Designing a minibinder for a Marivirga DUF1735 domain

The site on this DUF1735 domain-containing protein from Marivirga sp. BKB1-2 poses a mixed chemical problem. Its strands expose greasy side chains, while neighbouring loops offer acidic groups and backbone atoms that need polar partners. A helical binder of 74 residues has to accommodate both. All structures and binding effects here are computational predictions, not measurements.

Target: MKLKSTFKLSLIALFTLSIFACDEFDDILDIDVPQNFEKTARVLSDQAKDTTVLVIIDPSVEEIQEYKDRVKEFTLERLTLQVNDRIDASAPTSIAISLTFFGANPGAPFFEVENSLDYTSETDIEIPDAILEEIEGYVENFEPFAFHVIASSEGPVDFDAVFNIYGLLTVSPESNN

Starting binder: MDEEKIEKLKKKYSDEKVDIVEEVLEELVKESENSDIESLEKLLRRILKQILDDEEDIEIAEELFEEMLEEYNQ

Predicted structure:
């Protein structure tokens, strides 16, 4: 009764060959391209008030456009904030900042900070999963998206709120057809 | 900006909401220098749905956008 062992070895060889011949998956040849989208909101006020700035990010700019027909996925890794105080004023002013995303659901601010001076270095912002998924969809489809920056100052301010979105663009191999 | 259309919105919405709509329109018009207008119209509608309650009001703001684009390009 040794025939069964020989048959199993032949089947394993045929199965292995079939798997190898079918290993031509496009996903194996995909590459991840690091991307970042930087946008600066200028917050300028000569008095104490709430200042609202619309931040618009459009993924269809030249950099990412070269991949347009090959994009499979965008994976958002980080959203960061850095506050660059541009003041010639006598003292820096602490500003409360809140961010509200224009997405599928009306919403409260997804991020709030009471003291912008804690953000003078590039610092990660926590993003709710629902908003993260929406942004990933907009980038994958080369559609613009926006959020409001609301800055509450107790005096004159002149600073830049610099936002960076970092992620990976998964693209299929380039085709000559 | 068309004063009649803005006054229609002011009758229904707070001054804060109308100011937001006006600023969104102005910023998207400026962004049209760098972005495809059809894409900006989709973004505008998405923003307006969060600010305005009725489709009629959204359409008023979209008509304002078109008028402002025409003036900007002159």
């Amino acid at each position: 009764m040794k025939l069964k062992s020989t048959f199993k070895l032949s089947l394993i060889a045929l199965f292995t060959l079939s798997i190898f011949a079918c290993d031509e998956f496009d996903d194996i040849l995909d590459i991840d391209v690091p991307q970042n989208f930087e946008k600066t909101a200028r917050v300028l006020s000569d008095q104490a008030k709430d200042t609202t700035v619309l931040v618009i990010i459009d993924p269809s700019v030249e950099e990412i456009q070269e991949y347009k027909d090959r994009v499979k996925e965008f994976t958002l890794e980080r959203l960061t904030l850095q506050v660059n105080d541009r003041i010639d004023a006598s003292a820096p002013t602490s500003i409360a900042i809140s961010l509200t995303f224009f997405g599928a659901n009306p919403g409260a601010p997804f991020f709030e900070v009471e003291n912008s001076l804690d953000y003078t270095s590039e610092t990660d912002i926590e993003i709710p999963d629902a908003i993260l998924e929406e942004i990933e969809g907009y980038v994958e489809n080369f559609e613009p998206f926006a959020f409001h920056v609301i800055a509450s100052s107790e005096g004159p301010v002149d600073f830049d709120a610099v936002f960076n979105i970092y992620g990976l663009l998964t693209v299929s191999p380039e085709s000559n057809n | 900006m068309d004063e009649e259309k803005i006054e229609k919105l002011k009758k229904k919405y707070s001054d804060e909401k109308v100011d937001i709509v006006e600023e969104v329109l102005e910023e998207l018009v400026k962004e049209s220098e760098n972005s495809d207008i059809e894409s900006l119209e989709k973004l505008l509608r998405r923003i307006l749905k969060q600010i305005l309650d009725d489709e009629e009001d959204i359409e008023i703001a979209e008509e304002l956008f078109e008028e402002m684009l025409e003036e900007y390009n002159q």

Each step makes swaps in the best design so far and is judged against it. Swapped residues always belong to the binder, with positions 16 to 31 in its second helix and 39 to 51 in its third.

1. Q: Leu43 rests against target Pro144, Phe145 and Ala146, Arg46 hydrogen-bonds to target Tyr138 and the Pro144 backbone, and Ile47 meets target Phe102. Do Leu43 to Tyr, Arg46 to Tyr and Ile47 to Leu reduce predicted affinity?

A: Yes, sharply. No reliable complex emerges, so new contacts are unknown. The two bulky rings may crowd the interface.

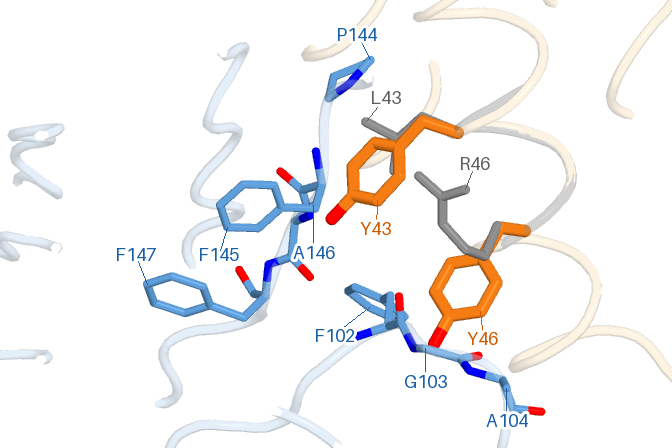
Leu43 to Tyr and Arg46 to Tyr overlaid on the earlier pose near target Phe102 and Pro144, with old side chains gray, new ones orange and target residues blue. Only one of the repeated predictions is pictured each time, with dashes for its possible hydrogen bonds; the text counts only contacts that most of the models share.

2. Q: Glu27 lies against target Leu54, and Leu43 covers the target's Pro144–Ala146 patch. Is Glu27 to His with Leu43 to Val a predicted downgrade?

A: Yes, a large one. The binder shifts, with His27 hydrogen-bonding to the target's Leu54 backbone and Val43 moving to target Asp58. Valine may be too short to hold the original seat.

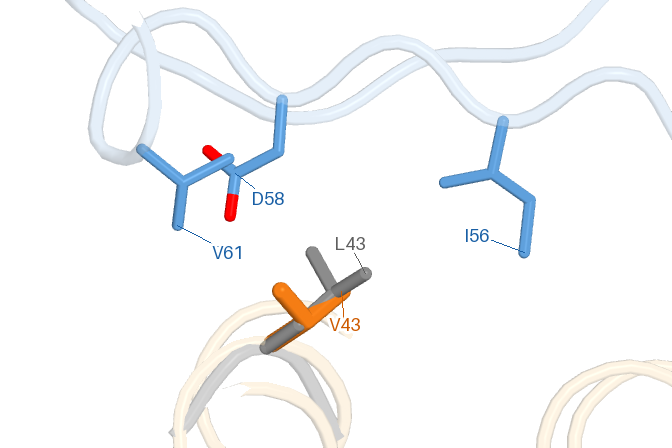
Leu43 to Val, with the old binder overlaid on the new pose, near target Ile56, Asp58 and Val61.

3. Q: Glu27 touches target Leu54, Leu43 the patch, and Arg46 target Tyr138. What is the predicted outcome of Glu27 to Ser, Leu43 to Glu and Arg46 to Asp?

A: Severely impaired binding, with no dependable placement. Acidic groups probably suit neither the greasy patch nor the backbone carbonyl that arginine can serve.

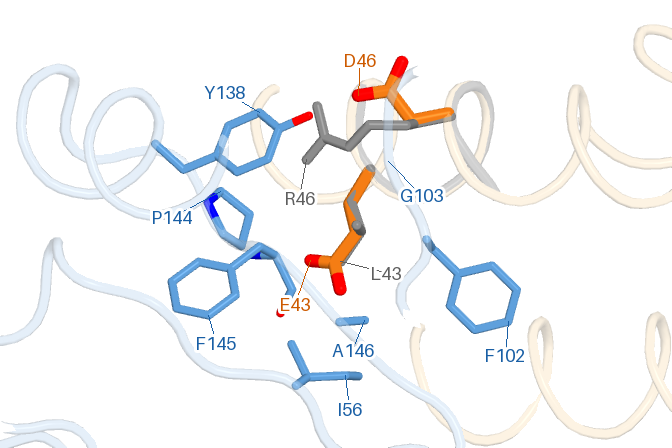
Leu43 to Glu and Arg46 to Asp overlaid on the earlier pose near target Tyr138, Pro144 and Phe145.

4. Q: Val24 contacts target Leu54, Ser39 target Pro144, and Arg46 both of its hydrogen-bond partners, Tyr138 and Pro144. Do Val24 to Gly, Ser39 to Met and Arg46 to Met lower predicted affinity?

A: No, it stays about level, and the swaps are not kept. Gly24 only grazes Leu54, Met39 spans target Glu143 and Pro144, and Met46 lies against target Gly103. Added packing may offset the lost hydrogen bonds.

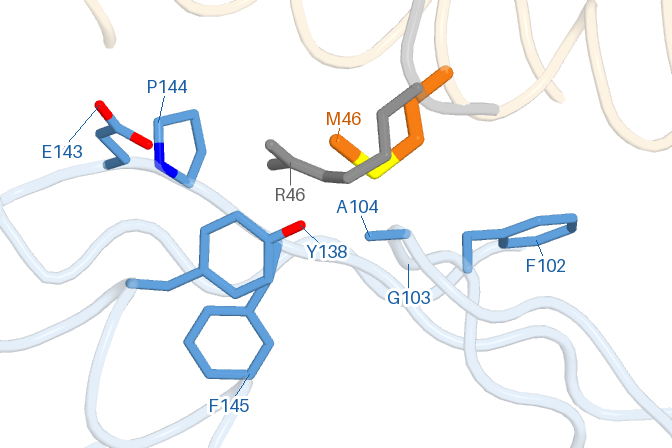
Arg46 to Met near target Gly103, Tyr138 and Pro144.

5. Q: Leu40 brushes target Pro144, Leu43 sits on the patch, and Arg46 reaches target Tyr138. Should we expect a downgrade from Leu40 to Asp, Leu43 to Tyr and Arg46 to His?

A: Yes, a steep one, without a trustworthy pose. Aspartate could disturb the helix's packing, and tyrosine may again fit poorly.

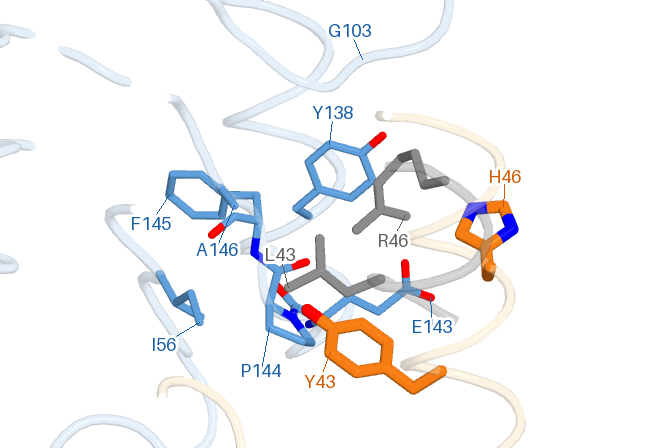
Arg46 to His and Leu43 to Tyr overlaid on the earlier pose near target Tyr138, Pro144 and Phe145.

6. Q: Glu23 skims target Thr52, while Leu43 covers the patch. How does modelled binding respond to Glu23 to Lys and Leu43 to Ala?

A: It is badly impaired. The binder moves, leaving Lys23 faintly touching target Leu54 and Ala43 target Asp58. Binder Ser35 loses its hydrogen bond to Asp58. Alanine probably leaves the patch underfilled.

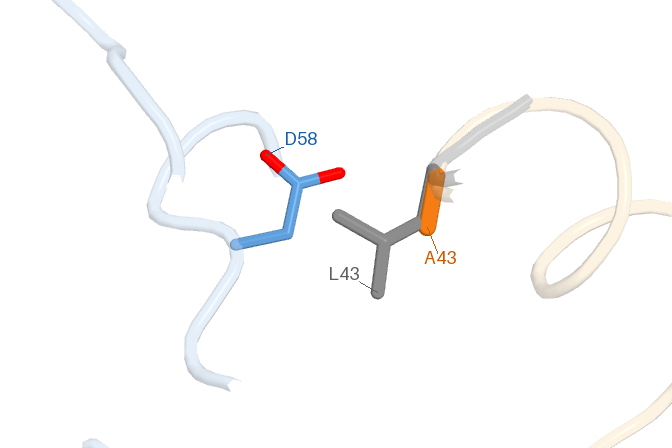
Leu43 to Ala, with the old binder overlaid on the new pose, near target Asp58.

7. Q: Leu43 meets the patch, Ile47 target Phe102, and Gln50 target Phe102, Pro106 and the Gly103 backbone. Do Leu43 to Phe, Ile47 to Leu and Gln50 to Asp reduce predicted affinity?

A: Yes, greatly. Phe43 touches target Ile56, Pro144 and Phe145, while Leu47 and Asp50 turn to target Phe101. Binder Arg46 loses its bond to target Tyr138. The larger ring may displace the helix, and aspartate cannot replace glutamine as a hydrogen-bond donor.

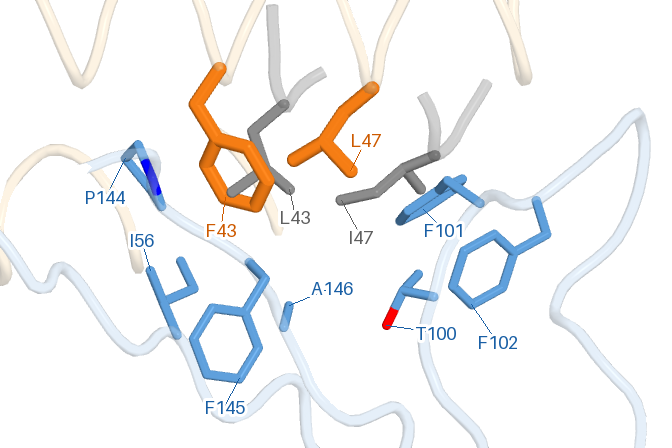
Leu43 to Phe and Ile47 to Leu near target Ile56, Phe101, Phe102 and Pro144.

8. Q: Glu23 grazes target Thr52, Val24 meets target Leu54, and Arg46 bonds to target Tyr138 and Pro144. Are Glu23 to Ile, Val24 to Glu and Arg46 to Lys a predicted downgrade?

A: Yes, a major one. Lys46 keeps the Pro144 bond and forms a salt bridge with target Glu143, but the pose shifts. Ile23 finds no lasting partner, and Glu24 brushes target Thr100 and His148. A charge facing greasy Leu54 may push the binder aside.

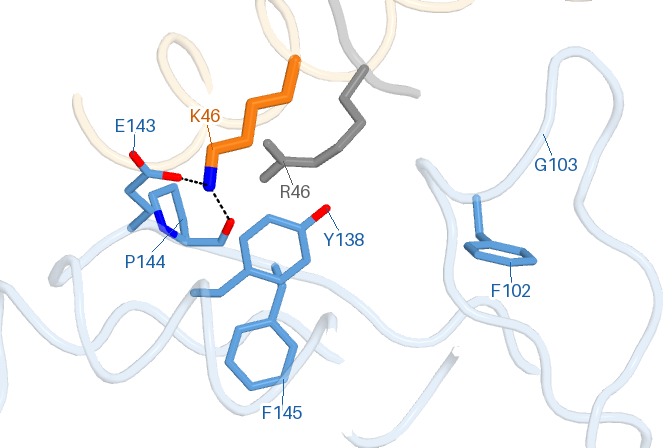
Arg46 to Lys near target Tyr138, Glu143 and Pro144.

9. Q: Leu40 skims target Pro144, Arg46 reaches target Tyr138, and Gln50 bonds to the target's Gly103 backbone. What is predicted for Leu40 to Pro, Arg46 to Val and Gln50 to Met?

A: Much poorer binding, with no settled complex. Proline may distort the helix, and neither valine's nor methionine's side chain can donate a hydrogen bond.

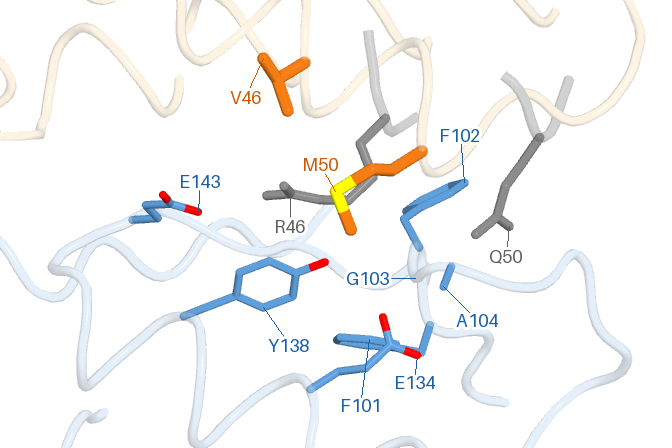
Gln50 to Met and Arg46 to Val overlaid on the earlier pose near target Phe102, Gly103 and Tyr138.

10. Q: Val24 touches target Leu54, and Gln50 lies along the target loop at Phe102, Gly103 and Pro106. Do Val24 to Ser and Gln50 to His reduce predicted affinity?

A: No, they raise it, and both carry forward. His50 hydrogen-bonds to the backbone of target Phe101 and Asn105 and nestles against Phe102, Gly103 and Pro106. Ser24 only brushes Leu54, which binder Ile47 now reaches. A flat, polar ring plausibly suits this loop, though either swap could contribute.

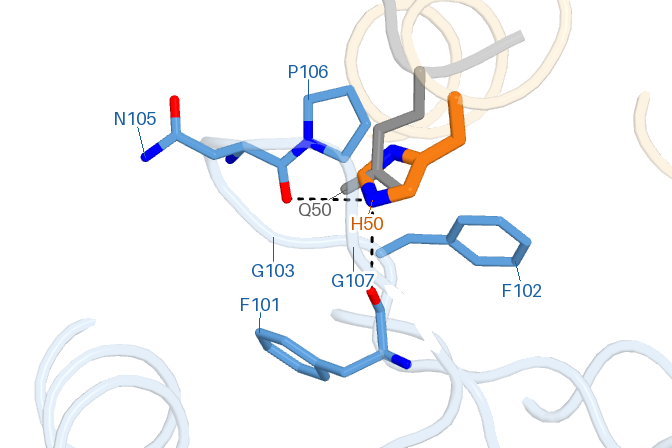
Gln50 to His near target Phe101, Phe102, Asn105 and Pro106.

11. Q: Leu28 contacts target Ile56, Arg46 target Tyr138 and Pro144, and Ile47 target Leu54 and Phe102. Should we expect a downgrade from Leu28 to Met, Arg46 to Glu and Ile47 to Met?

A: Yes, a large one. Met28 adds target Leu54 and Met47 adds target His148, but Glu46 has no stable partner and binder His50 loses its bond to target Asn105. Reversing the charge near target Glu143 is a likely cost.

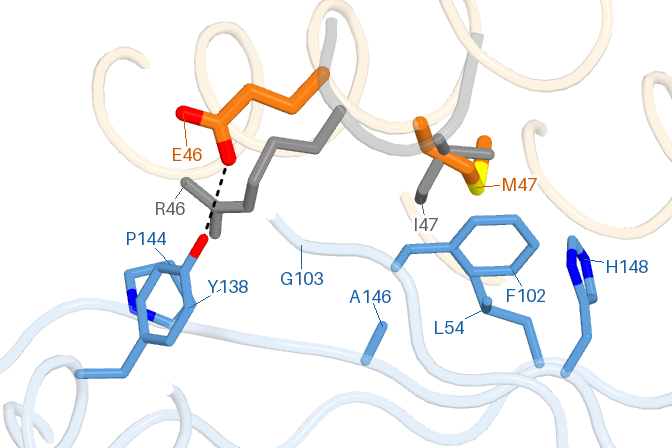
Ile47 to Met and Arg46 to Glu near target Leu54, Phe102, Tyr138 and His148.

12. Q: Lys17 makes no lasting target contact, Ile20 rests on target His148, and Glu23 now hydrogen-bonds to target Thr52. What is the predicted outcome of Lys17 to Gln, Ile20 to Ser and Glu23 to Val?

A: Improved binding, and all three are kept. Gln17 stays free, Ser20 lightly touches Thr52 and His148, and Val23 settles against target Val53. Smaller side chains may let the helix sit closer to the strands.

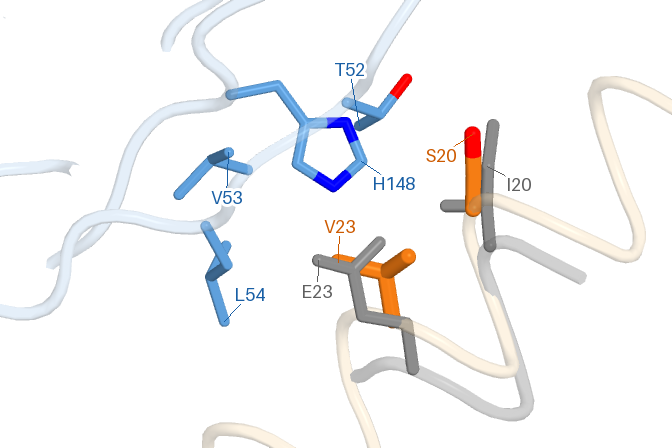
Glu23 to Val and Ile20 to Ser near target Thr52, Val53 and His148.

13. Q: Leu28 meets target Ile56, Leu43 the patch, and Arg46 now target Phe102 and Gly103 as well as Tyr138 and Pro144. Do Leu28 to Tyr, Leu43 to Arg and Arg46 to Ala lower predicted affinity?

A: Yes, drastically, and no credible pose results. Arginine would bury a charge on the patch, while alanine gives up the reach of Arg46, so both are plausible causes.

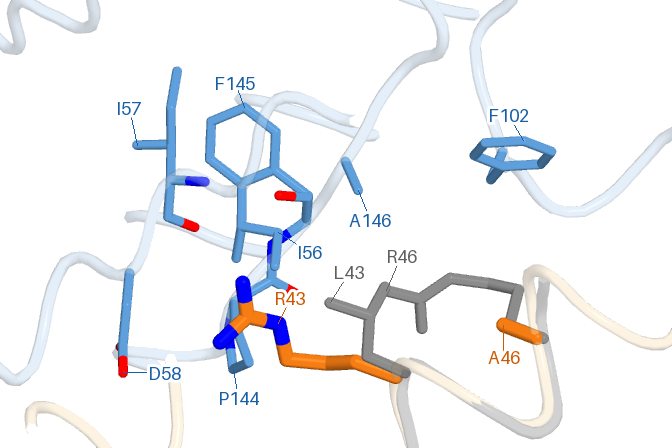
Leu43 to Arg and Arg46 to Ala overlaid on the earlier pose near target Phe102, Pro144 and Phe145.

14. Q: Glu16 has no regular target partner, and Ile51 grazes target His148. Glu31 touches target Ile56 and pairs with target Lys39, but lies near acidic target Asp58. Are Glu16 to Leu, Glu31 to Gln and Ile51 to Leu a predicted downgrade?

A: No, an upgrade, and all carry forward. Gln31 keeps the Ile56 contact, Leu16 skims target Asp50, Thr52 and Ile150, and Leu51 brushes target Phe102. Relief from repulsion may outweigh the lost salt bridge, although that swap is not tested alone.

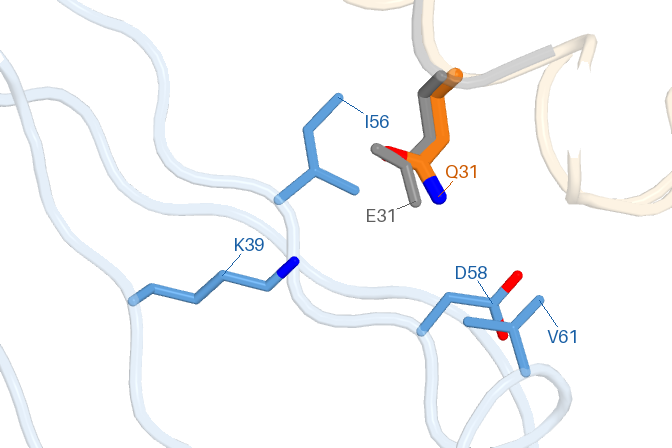
Glu31 to Gln near target Lys39, Ile56 and Asp58.

15. Q: Ser24 brushes target Leu54, Leu40 target Pro144, and Leu43 covers the patch. How does modelled binding respond to Ser24 to Trp, Leu40 to Ile and Leu43 to Val?

A: It is strongly impaired. Trp24 reaches target Leu54, Phe102 and His148, while Ile40 and Val43 touch only Pro144. Binder Val23 and Glu27 lose strand contacts, suggesting that tryptophan props the helix away.

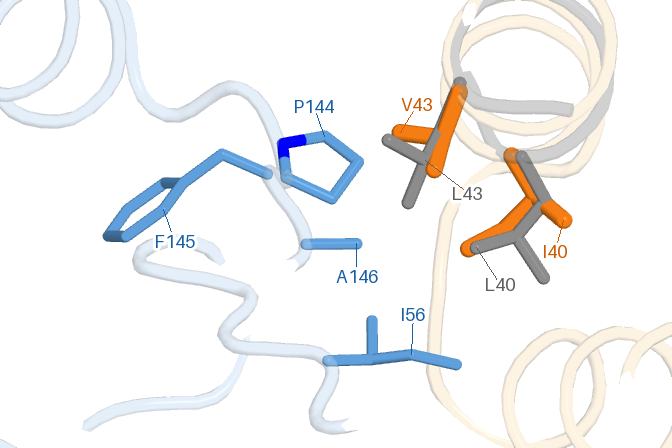
Leu43 to Val and Leu40 to Ile near target Pro144, Phe145 and Ala146.

16. Q: Leu16 skims target Asp50, Thr52 and Ile150, Val23 meets target Thr52 and Val53, and Leu43 the patch. Do Leu16 to Met, Val23 to Ile and Leu43 to Ile reduce predicted affinity?

A: Yes, by a wide margin. Met16 lies against Asp50, Ile23 keeps only Thr52, and Ile43 retains all of leucine's partners. These contacts do not explain so large a loss.

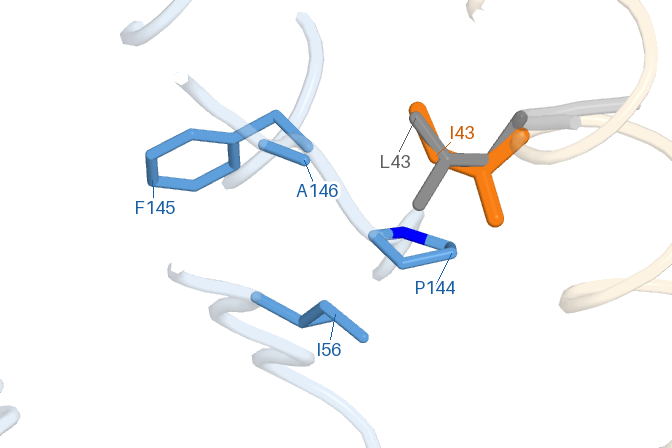
Leu43 to Ile near target Pro144, Phe145 and Ala146.

17. Q: Ser24 grazes target Leu54, Leu43 rests on the patch, and Leu51 brushes target Phe102. Should we expect a downgrade from Ser24 to Asp, Leu43 to His and Leu51 to Ile?

A: Yes, a severe one, with no reliable placement. Aspartate and histidine probably bring too much polarity to greasy surfaces.

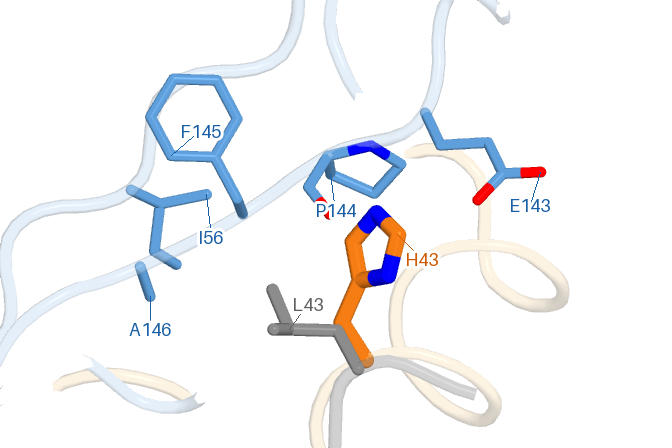
Leu43 to His overlaid on the earlier pose near target Pro144, Phe145 and Ala146.

The best design overall comes from step 14 and also carries the swaps of steps 10 and 12. It is predicted to bind far better than the start, with a confidently modelled interface.

Final binder: MDEEKIEKLKKKYSDLQVDSVEVSLEELVKQSENSDIESLEKLLRRILKHLLDDEEDIEIAEELFEEMLEEYNQ

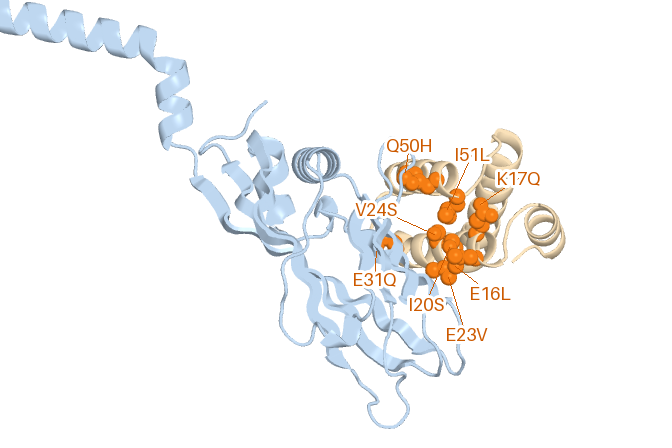
The final complex, with the target pale blue, the binder pale orange and side chains that differ from the start as orange spheres.

What does this target want? On the binder's third helix, the predictions favor leucine at 43 against target Pro144, Phe145 and Ala146. Every variant replacing it fares far worse, even with isoleucine, though other swaps always come along. They favor arginine at 46 for target Tyr138 and the Pro144 backbone, with methionine the only replacement seen in a design that holds level. Ile47 covers target Leu54 and Phe102, and histidine at 50 offers the target's Phe102–Pro106 loop both a ring and hydrogen bonds. Binder Ser35 and Lys42 add polar links to target Asp58 and Glu143.

On the second helix, the predictions favor compact side chains: Ser20 bonding to target His148, Val23 against target Thr52 and Val53, and Ser24 beside target Leu54. Glu27, Leu28 and a neutral Gln31 cover target Ile56. They argue against acids at binder positions 24 and 46, a bulky ring at 24, and any change of size, shape or polarity at 43.